# Substitutions in a minibinder against a DUF302 domain-containing protein

Target, a DUF302 domain-containing protein from Thermoprotei: MNIKRCKLDIEECIQTIKSRITSNGAKIFAEIDHSKNAKDVGLSLGEDRVIIFGNPAAGTILMQIDRKISYDLPLRIAIWKDDNNNTFVEYKMPSEIAKEYGINHNILKKMDEFMNIILEGILE

Starting minibinder, 66 residues: GFLGFPSEEAARRFFEQILDLMERSIRRGDRAEFGFLRFMFKDDIEELSEELARRLERLYREMMSQ

Co-folded model of the target and the binder:
Amino acid sequence: MNIKRCKLDIEECIQTIKSRITSNGAKIFAEIDHSKNAKDVGLSLGEDRVIIFGNPAAGTILMQIDRKISYDLPLRIAIWKDDNNNTFVEYKMPSEIAKEYGINHNILKKMDEFMNIILEGILE
Amino acid sequence: GFLGFPSEEAARRFFEQILDLMERSIRRGDRAEFGFLRFMFKDDIEELSEELARRLERLYREMMSQ
């Protein structure tokens, strides 16, 4: 598990990550706004966003090797503020996820590199 | 194994499907998807089969001609 401080304010951090995901050929499958969901039921939570993303081609090769990894795919990144107004990005690398299933495949190096591309230069 | 597949036939079938998908992305003008698929799978395709590697090179040249 990786938790890193983002150099950008939270909205800019979110939009930068989303833009890099799509411009590099991956798809955003879902976006969960935990803060809005809390507000909708009368509760308060600082900004907290989960982006669920990937490309089916990469995920399919892993699931063909071992169906059990389906529980942990596609990839996700959480972006949230702490009580001091600092922005954090929380994620697992694809290789970290696959290790829990005993999967070792060369595609994981490429998937890890993709993560590094979308996060380049914006984390401390 | 064969790039994590149980057989060379299984691996070849998967990467033929990837190349078909890349060809369709050219027809849609989807340069980002083409780029992703090539980035992700070029090395595996080239390791598995010279025939598939030649197809990949032809698709790349076609994409770059647009």

The site combines nonpolar target residues, including Ala57, Ala58, Ile61, Ile107 and Phe114, with loops at Gly25, Asn55 and His105 and the charged Lys110 and Glu113. The binder meets it mainly through helix 2, assisted by helix 1 and the N-terminal loop. All structures and binding outcomes here are computed rather than measured.

## Trial 1: L3H and A32L

In predicted binding, the L3H/A32L variant underperforms the incumbent, here the starting design. Binder Leu3 makes a backbone hydrogen bond to target His105, and binder Ala32 grazes target residues 22–25. The variant cannot be placed reliably, so the cause remains unresolved.

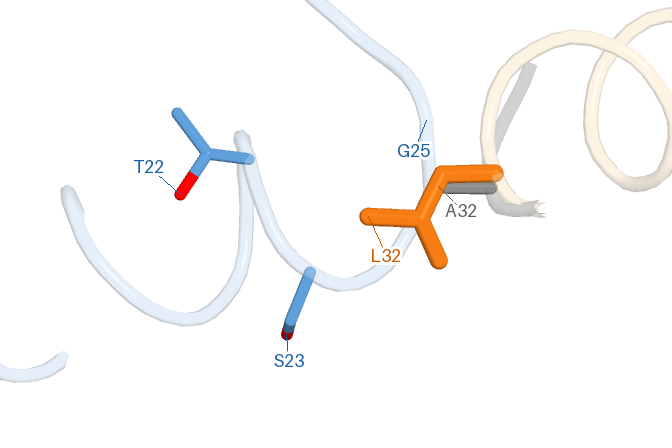
A32L, with the old side chain gray, the new one orange, and target Thr22, Ser23 and Gly25 blue. Dashes in these pictures mark polar contacts in a single prediction; only those that persist from model to model count as bonds in the text.

## Trial 2: F5E and I18F

F5E with I18F yields a much looser predicted binder than the incumbent. Binder Phe5 rests against target Ile61, while binder Ile18 just reaches target Ala57. A carboxylate plausibly suits Ile61 poorly, but no dependable model of the complex confirms this.

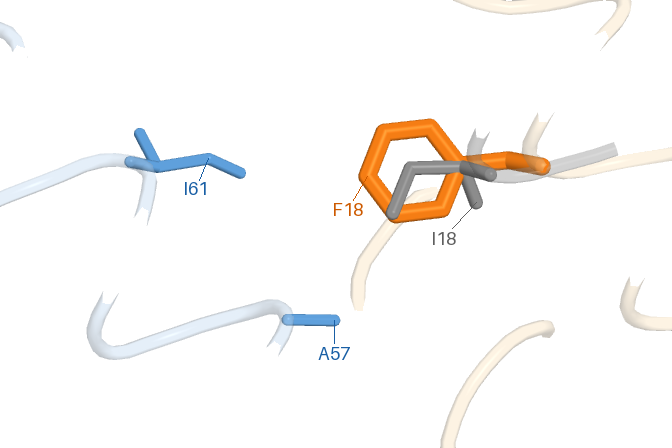
I18F with target Ala57 and Ile61.

## Trial 3: L3N, E33D and D44A

Computed affinity following L3N, E33D and D44A is essentially unchanged. Binder Asn3 loses the hydrogen bond to target His105, binder Asp33 gains one to target Asn55, and binder Ala44 gives up marginal contacts. These changes may offset one another, and none is kept.

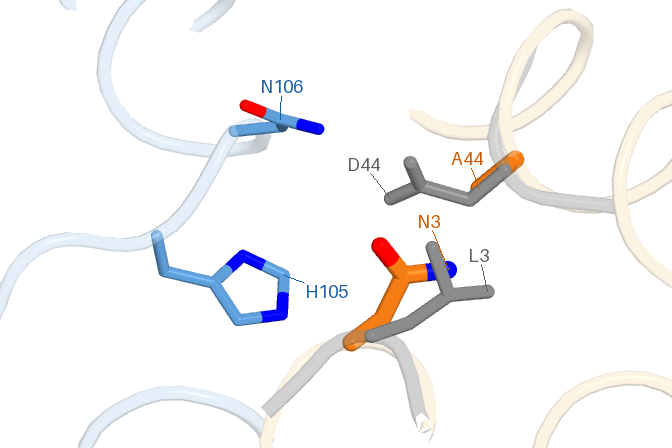
L3N and D44A with target His105 and Asn106.

## Trial 4: F36L and M40L

The F36L/M40L variant outperforms the incumbent in predicted binding. In binder helix 2, Leu36 retains target Gly25, Asn55 and Phe114 and exchanges Ala58 for Ala26. Binder Leu40 keeps target Ile107 and adds Asn55, relinquishing Ala58, Lys110 and Met111. Leucine is smaller than phenylalanine and less flexible than methionine, so the pair may seat more readily. Both are carried forward, their separate contributions unknown.

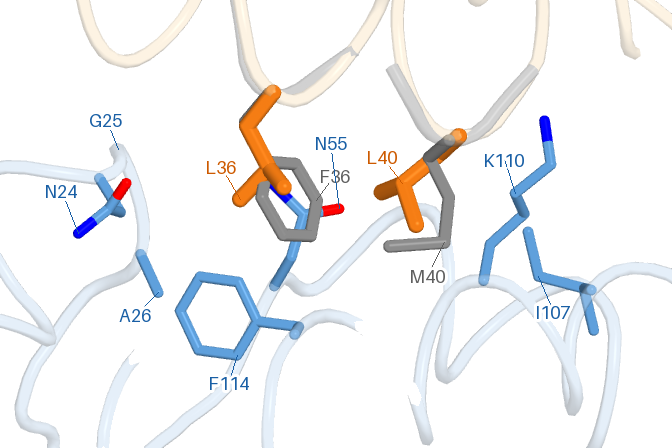
F36L and M40L with target Gly25, Ala26, Asn55, Ile107 and Phe114.

## Trial 5: L3N, F39W and D44H

Combining L3N, F39W and D44H gives a looser predicted binder. Binder Asn3 retains the backbone bond to target His105, while the binder's Trp39 and His44 add packing against target Phe114 and Asn106, respectively. However, binder Asp43 loses its salt bridge to target Lys110, which may outweigh those gains.

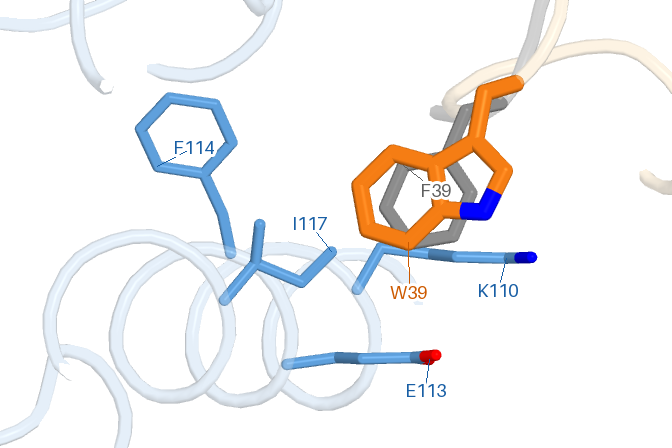
F39W with target Lys110, Glu113, Phe114 and Ile117.

## Trial 6: A32Q, F39W and F41T

Modelled affinity after A32Q, F39W and F41T is far lower. Binder Phe41 lies against target Ala57, Ile61 and Ile107, whereas the small, polar threonine makes no lasting contact. Binder Gln32 engages target Ser23, and binder Trp39 again reaches target Phe114. Uncovering the nonpolar patch is a likely cost, although F41T is not tested alone.

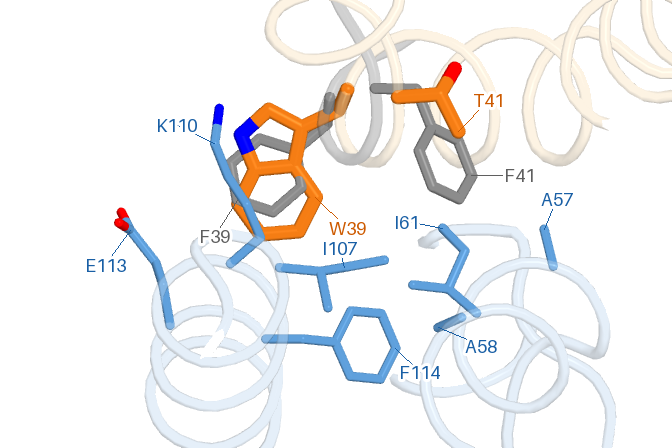
F39W and F41T with target Ala57, Ile61, Ile107, Lys110 and Phe114.

## Trial 7: A32R, E33R and L36Y

Predicted binding of the A32R/E33R/L36Y variant falls far short of the incumbent's. All three original binder residues lie near target Gly25. Two long cations and an aromatic ring might crowd that loop, but the variant's placement is too uncertain to tell.

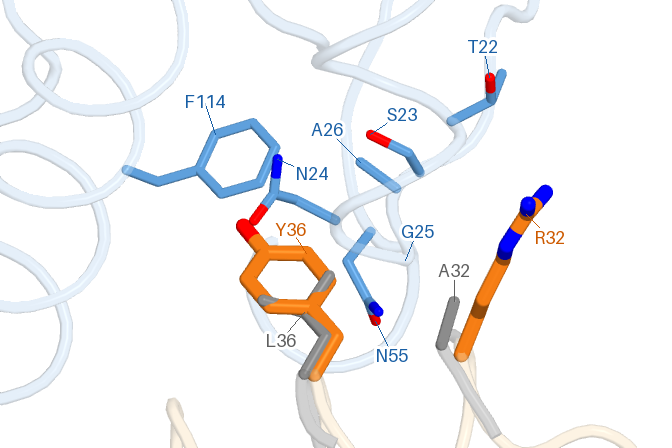
L36Y and A32R with target Ser23, Gly25, Asn55 and Phe114.

## Trial 8: I18A, F39D and D44T

With I18A, F39D and D44T, the binder is predicted to hold far more loosely. Binder Phe39 lies along target Lys110 and Glu113, but aspartate only brushes Lys110. Lost packing and repulsion from Glu113 may both contribute. Binder Ala18 loses a faint contact with target Ala57, and binder Thr44 remains peripheral.

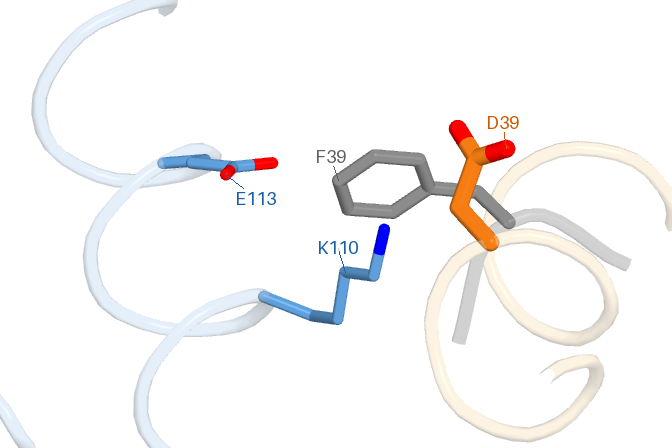
F39D with target Lys110 and Glu113.

## Trial 9: F5H, F14Y and F39Y

Expected affinity following F5H, F14Y and F39Y turns out lower. Binder His5 meets target Ile61, and the binder's Tyr14 and Tyr39 add hydrogen bonds to the target's Ala57 backbone and Glu113, respectively. The contacts do not readily explain the decline, though the new bonds may not repay the cost of stripping water from polar groups.

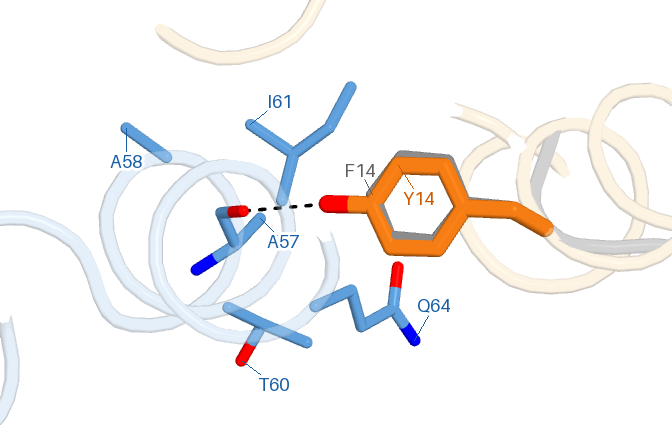
F14Y with target Ala57, Thr60, Ile61 and Gln64.

## Trial 10: L40V and D44L

The L40V/D44L variant trails the incumbent in computed binding. Binder Val40 keeps target Ile107 but loses Asn55, while binder Leu44 settles against target His105. Valine's shorter reach and weaker helix preference may be responsible.

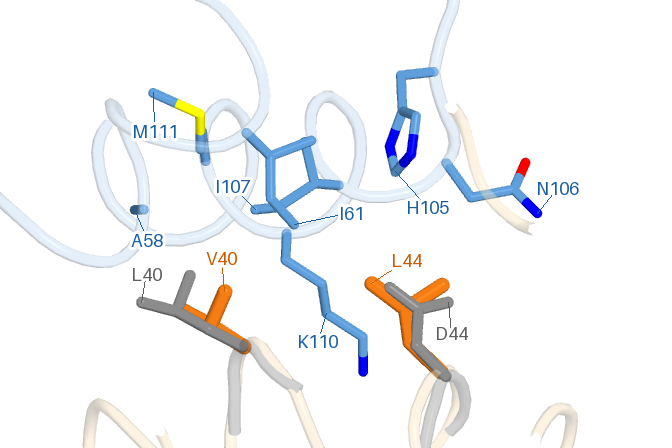
L40V and D44L with target His105, Asn106, Ile107 and Lys110.

## Trial 11: G1N and L36Y

G1N with L36Y produces a looser predicted binder. Binder residue 1 has no stable target contact in either form, and binder Tyr36 keeps leucine's partners. Nearby, binder Leu40 shifts from target Asn55 to Ala58, suggesting that the larger ring alters how helix 2 sits.

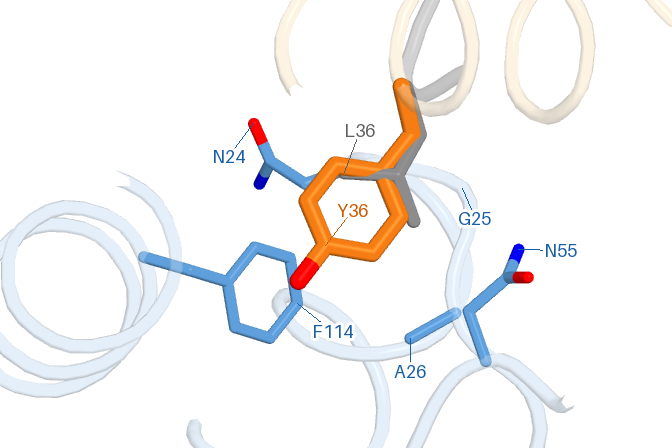
L36Y with target Gly25, Ala26, Asn55 and Phe114.

## Trial 12: A32P and D44L

Predicted affinity following A32P and D44L is higher. Binder Pro32 skims target residues 22–25 as alanine does. Where binder Asp44 only grazes the target, leucine lies against target His105 and Ile107, plausibly extending the hydrophobic interface. Binder Leu40 also gains target Ala58. D44L accompanies a decline in trial 10, so its value may depend on context, or proline may contribute. Both substitutions are carried forward.

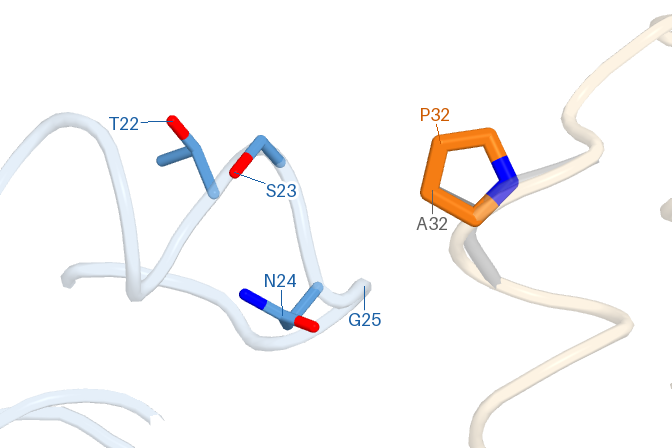
A32P with target Thr22, Ser23, Asn24 and Gly25.

## Trial 13: F5V, F14Q and F39H

The F5V/F14Q/F39H variant parallels the incumbent in modelled binding. The binder's loop loses Phe5's contact with target Ile61 and Leu3's bond to target His105. Possibly in compensation, the binder's Gln14 and His39 hydrogen-bond to target Gln64 and the Lys110 backbone, respectively, while preserving much of the earlier packing. The incumbent stands.

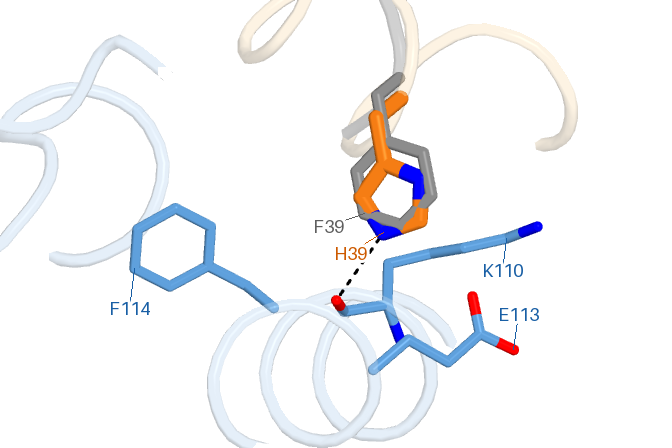
F39H with target Lys110, Glu113 and Phe114.

## Trial 14: I18V, S25A and L48V

Together, I18V, S25A and L48V give a tighter predicted binder. None of the new residues contacts the target consistently. Elsewhere, binder Phe15 gains target Ile61, and target Ala58 passes from binder Leu40 to Phe41. Repacking within the binder is a possible, indirect explanation. All three are retained.

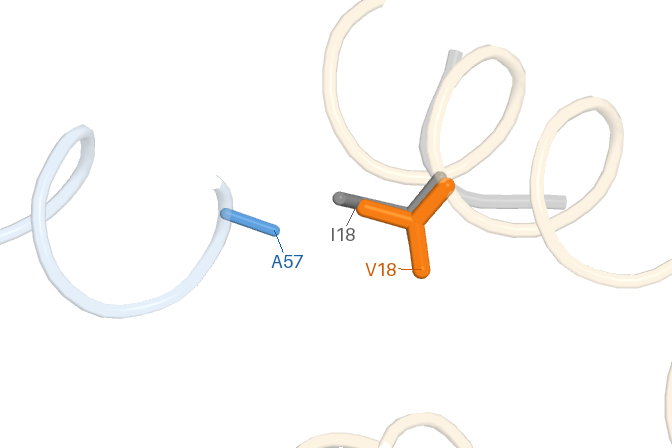
I18V with target Ala57.

## Trial 15: E16S and L37F

Computed affinity after E16S and L37F is much lower. Binder Glu16, in helix 1, has no regular target partner, and binder Leu37 lightly touches target Asn55 and Ala57. The variant has no reliable bound arrangement, leaving the loss unexplained.

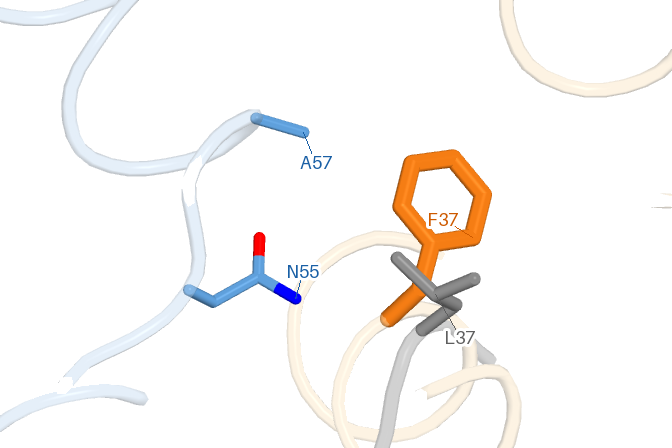
L37F with target Asn55 and Ala57.

## Trial 16: L21Q, L37F and M63H

The L21Q/L37F/M63H variant surpasses the incumbent in predicted binding. The binder's Gln21 and His63, in helices 1 and 3, lie outside the interface. Binder Phe37 only brushes target Asn55 and Ala57, and binder Phe15 loses target Ile61, so contacts do not explain the gain. The contrast with trial 15 suggests that the substitutions accompanying L37F matter considerably. All three are carried forward.

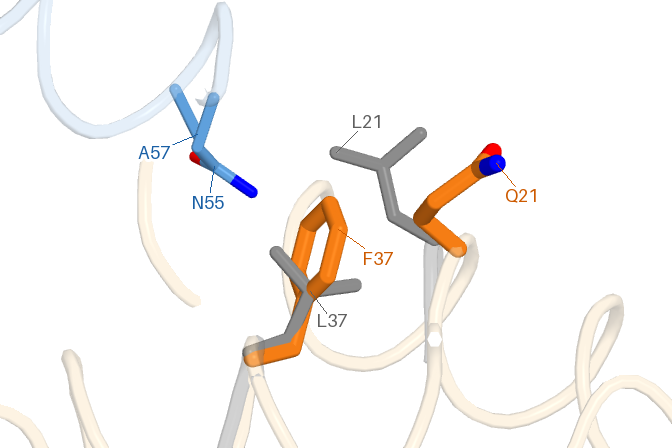
L37F and L21Q with target Asn55 and Ala57.

## Trial 17: P32N, F39R and E47S

P32N, F39R and E47S result in a far looser predicted binder. Binder Asn32 adds a hydrogen bond to the target's Ser23 backbone, while binder Ser47 loses a slight contact with target Asn106. Binder Arg39 leaves target Lys110 and Glu113 to bond with the backbone of target Asn24. As in trial 8, losing the ring's packing is a plausible cause.

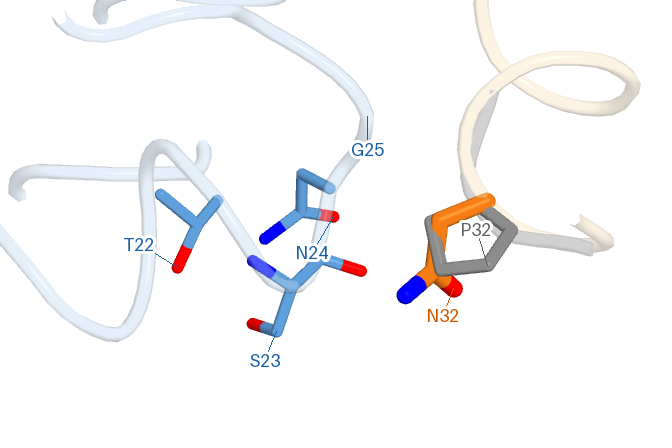
P32N with target Thr22, Ser23, Asn24 and Gly25.

## The resulting design

The best design comes from trial 16 and is predicted to bind far better than the start, with a confidently modelled interface. It carries I18V, L21Q, S25A, A32P, F36L, L37F, M40L, D44L, L48V and M63H.

Final sequence: GFLGFPSEEAARRFFEQVLDQMERAIRRGDRPEFGLFRFLFKDLIEEVSEELARRLERLYREHMSQ

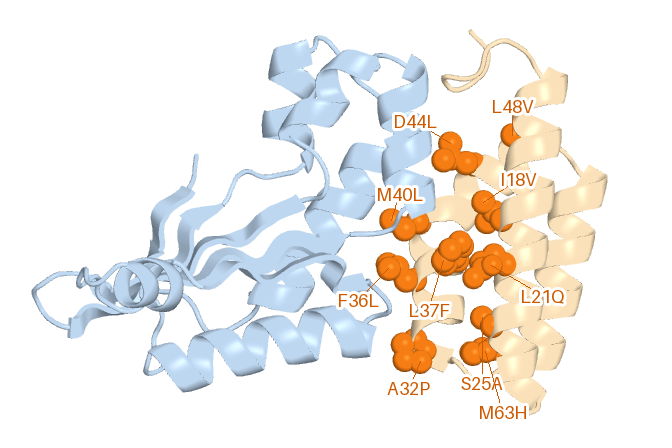
The final complex, with the target pale blue, the binder pale orange, and side chains that differ from the start as orange spheres.

## What the target wants from a binder

The predictions favor a largely hydrophobic face on binder helix 2: Leu36 against target Gly25, Ala26 and Phe114; Leu40 against target Asn55, Ile107 and Lys110; Phe41 over target Ala57, Ala58, Ile61 and Ile107; and Leu44 against target His105 and Ile107. They also favor a modest ring at binder position 39, phenylalanine or possibly histidine, along target Lys110 and Glu113, with binder Asp43 pairing with that lysine.

At the margins, the binder's Phe5 and Phe14 cover target Ile61, its Leu3 backbone bonds to target His105, and its Pro32 meets target Ser23. Positions 3, 5 and 14 tolerate some change, and substitutions outside the interface can also improve predicted binding.

Because every trial combines substitutions, preferences at single positions remain inferences. The predictions disfavor tyrosine at binder position 36, charged residues or larger rings at 39, valine at 40 and threonine at 41. Overall, they favor well-fitted nonpolar packing over added hydrogen bonds.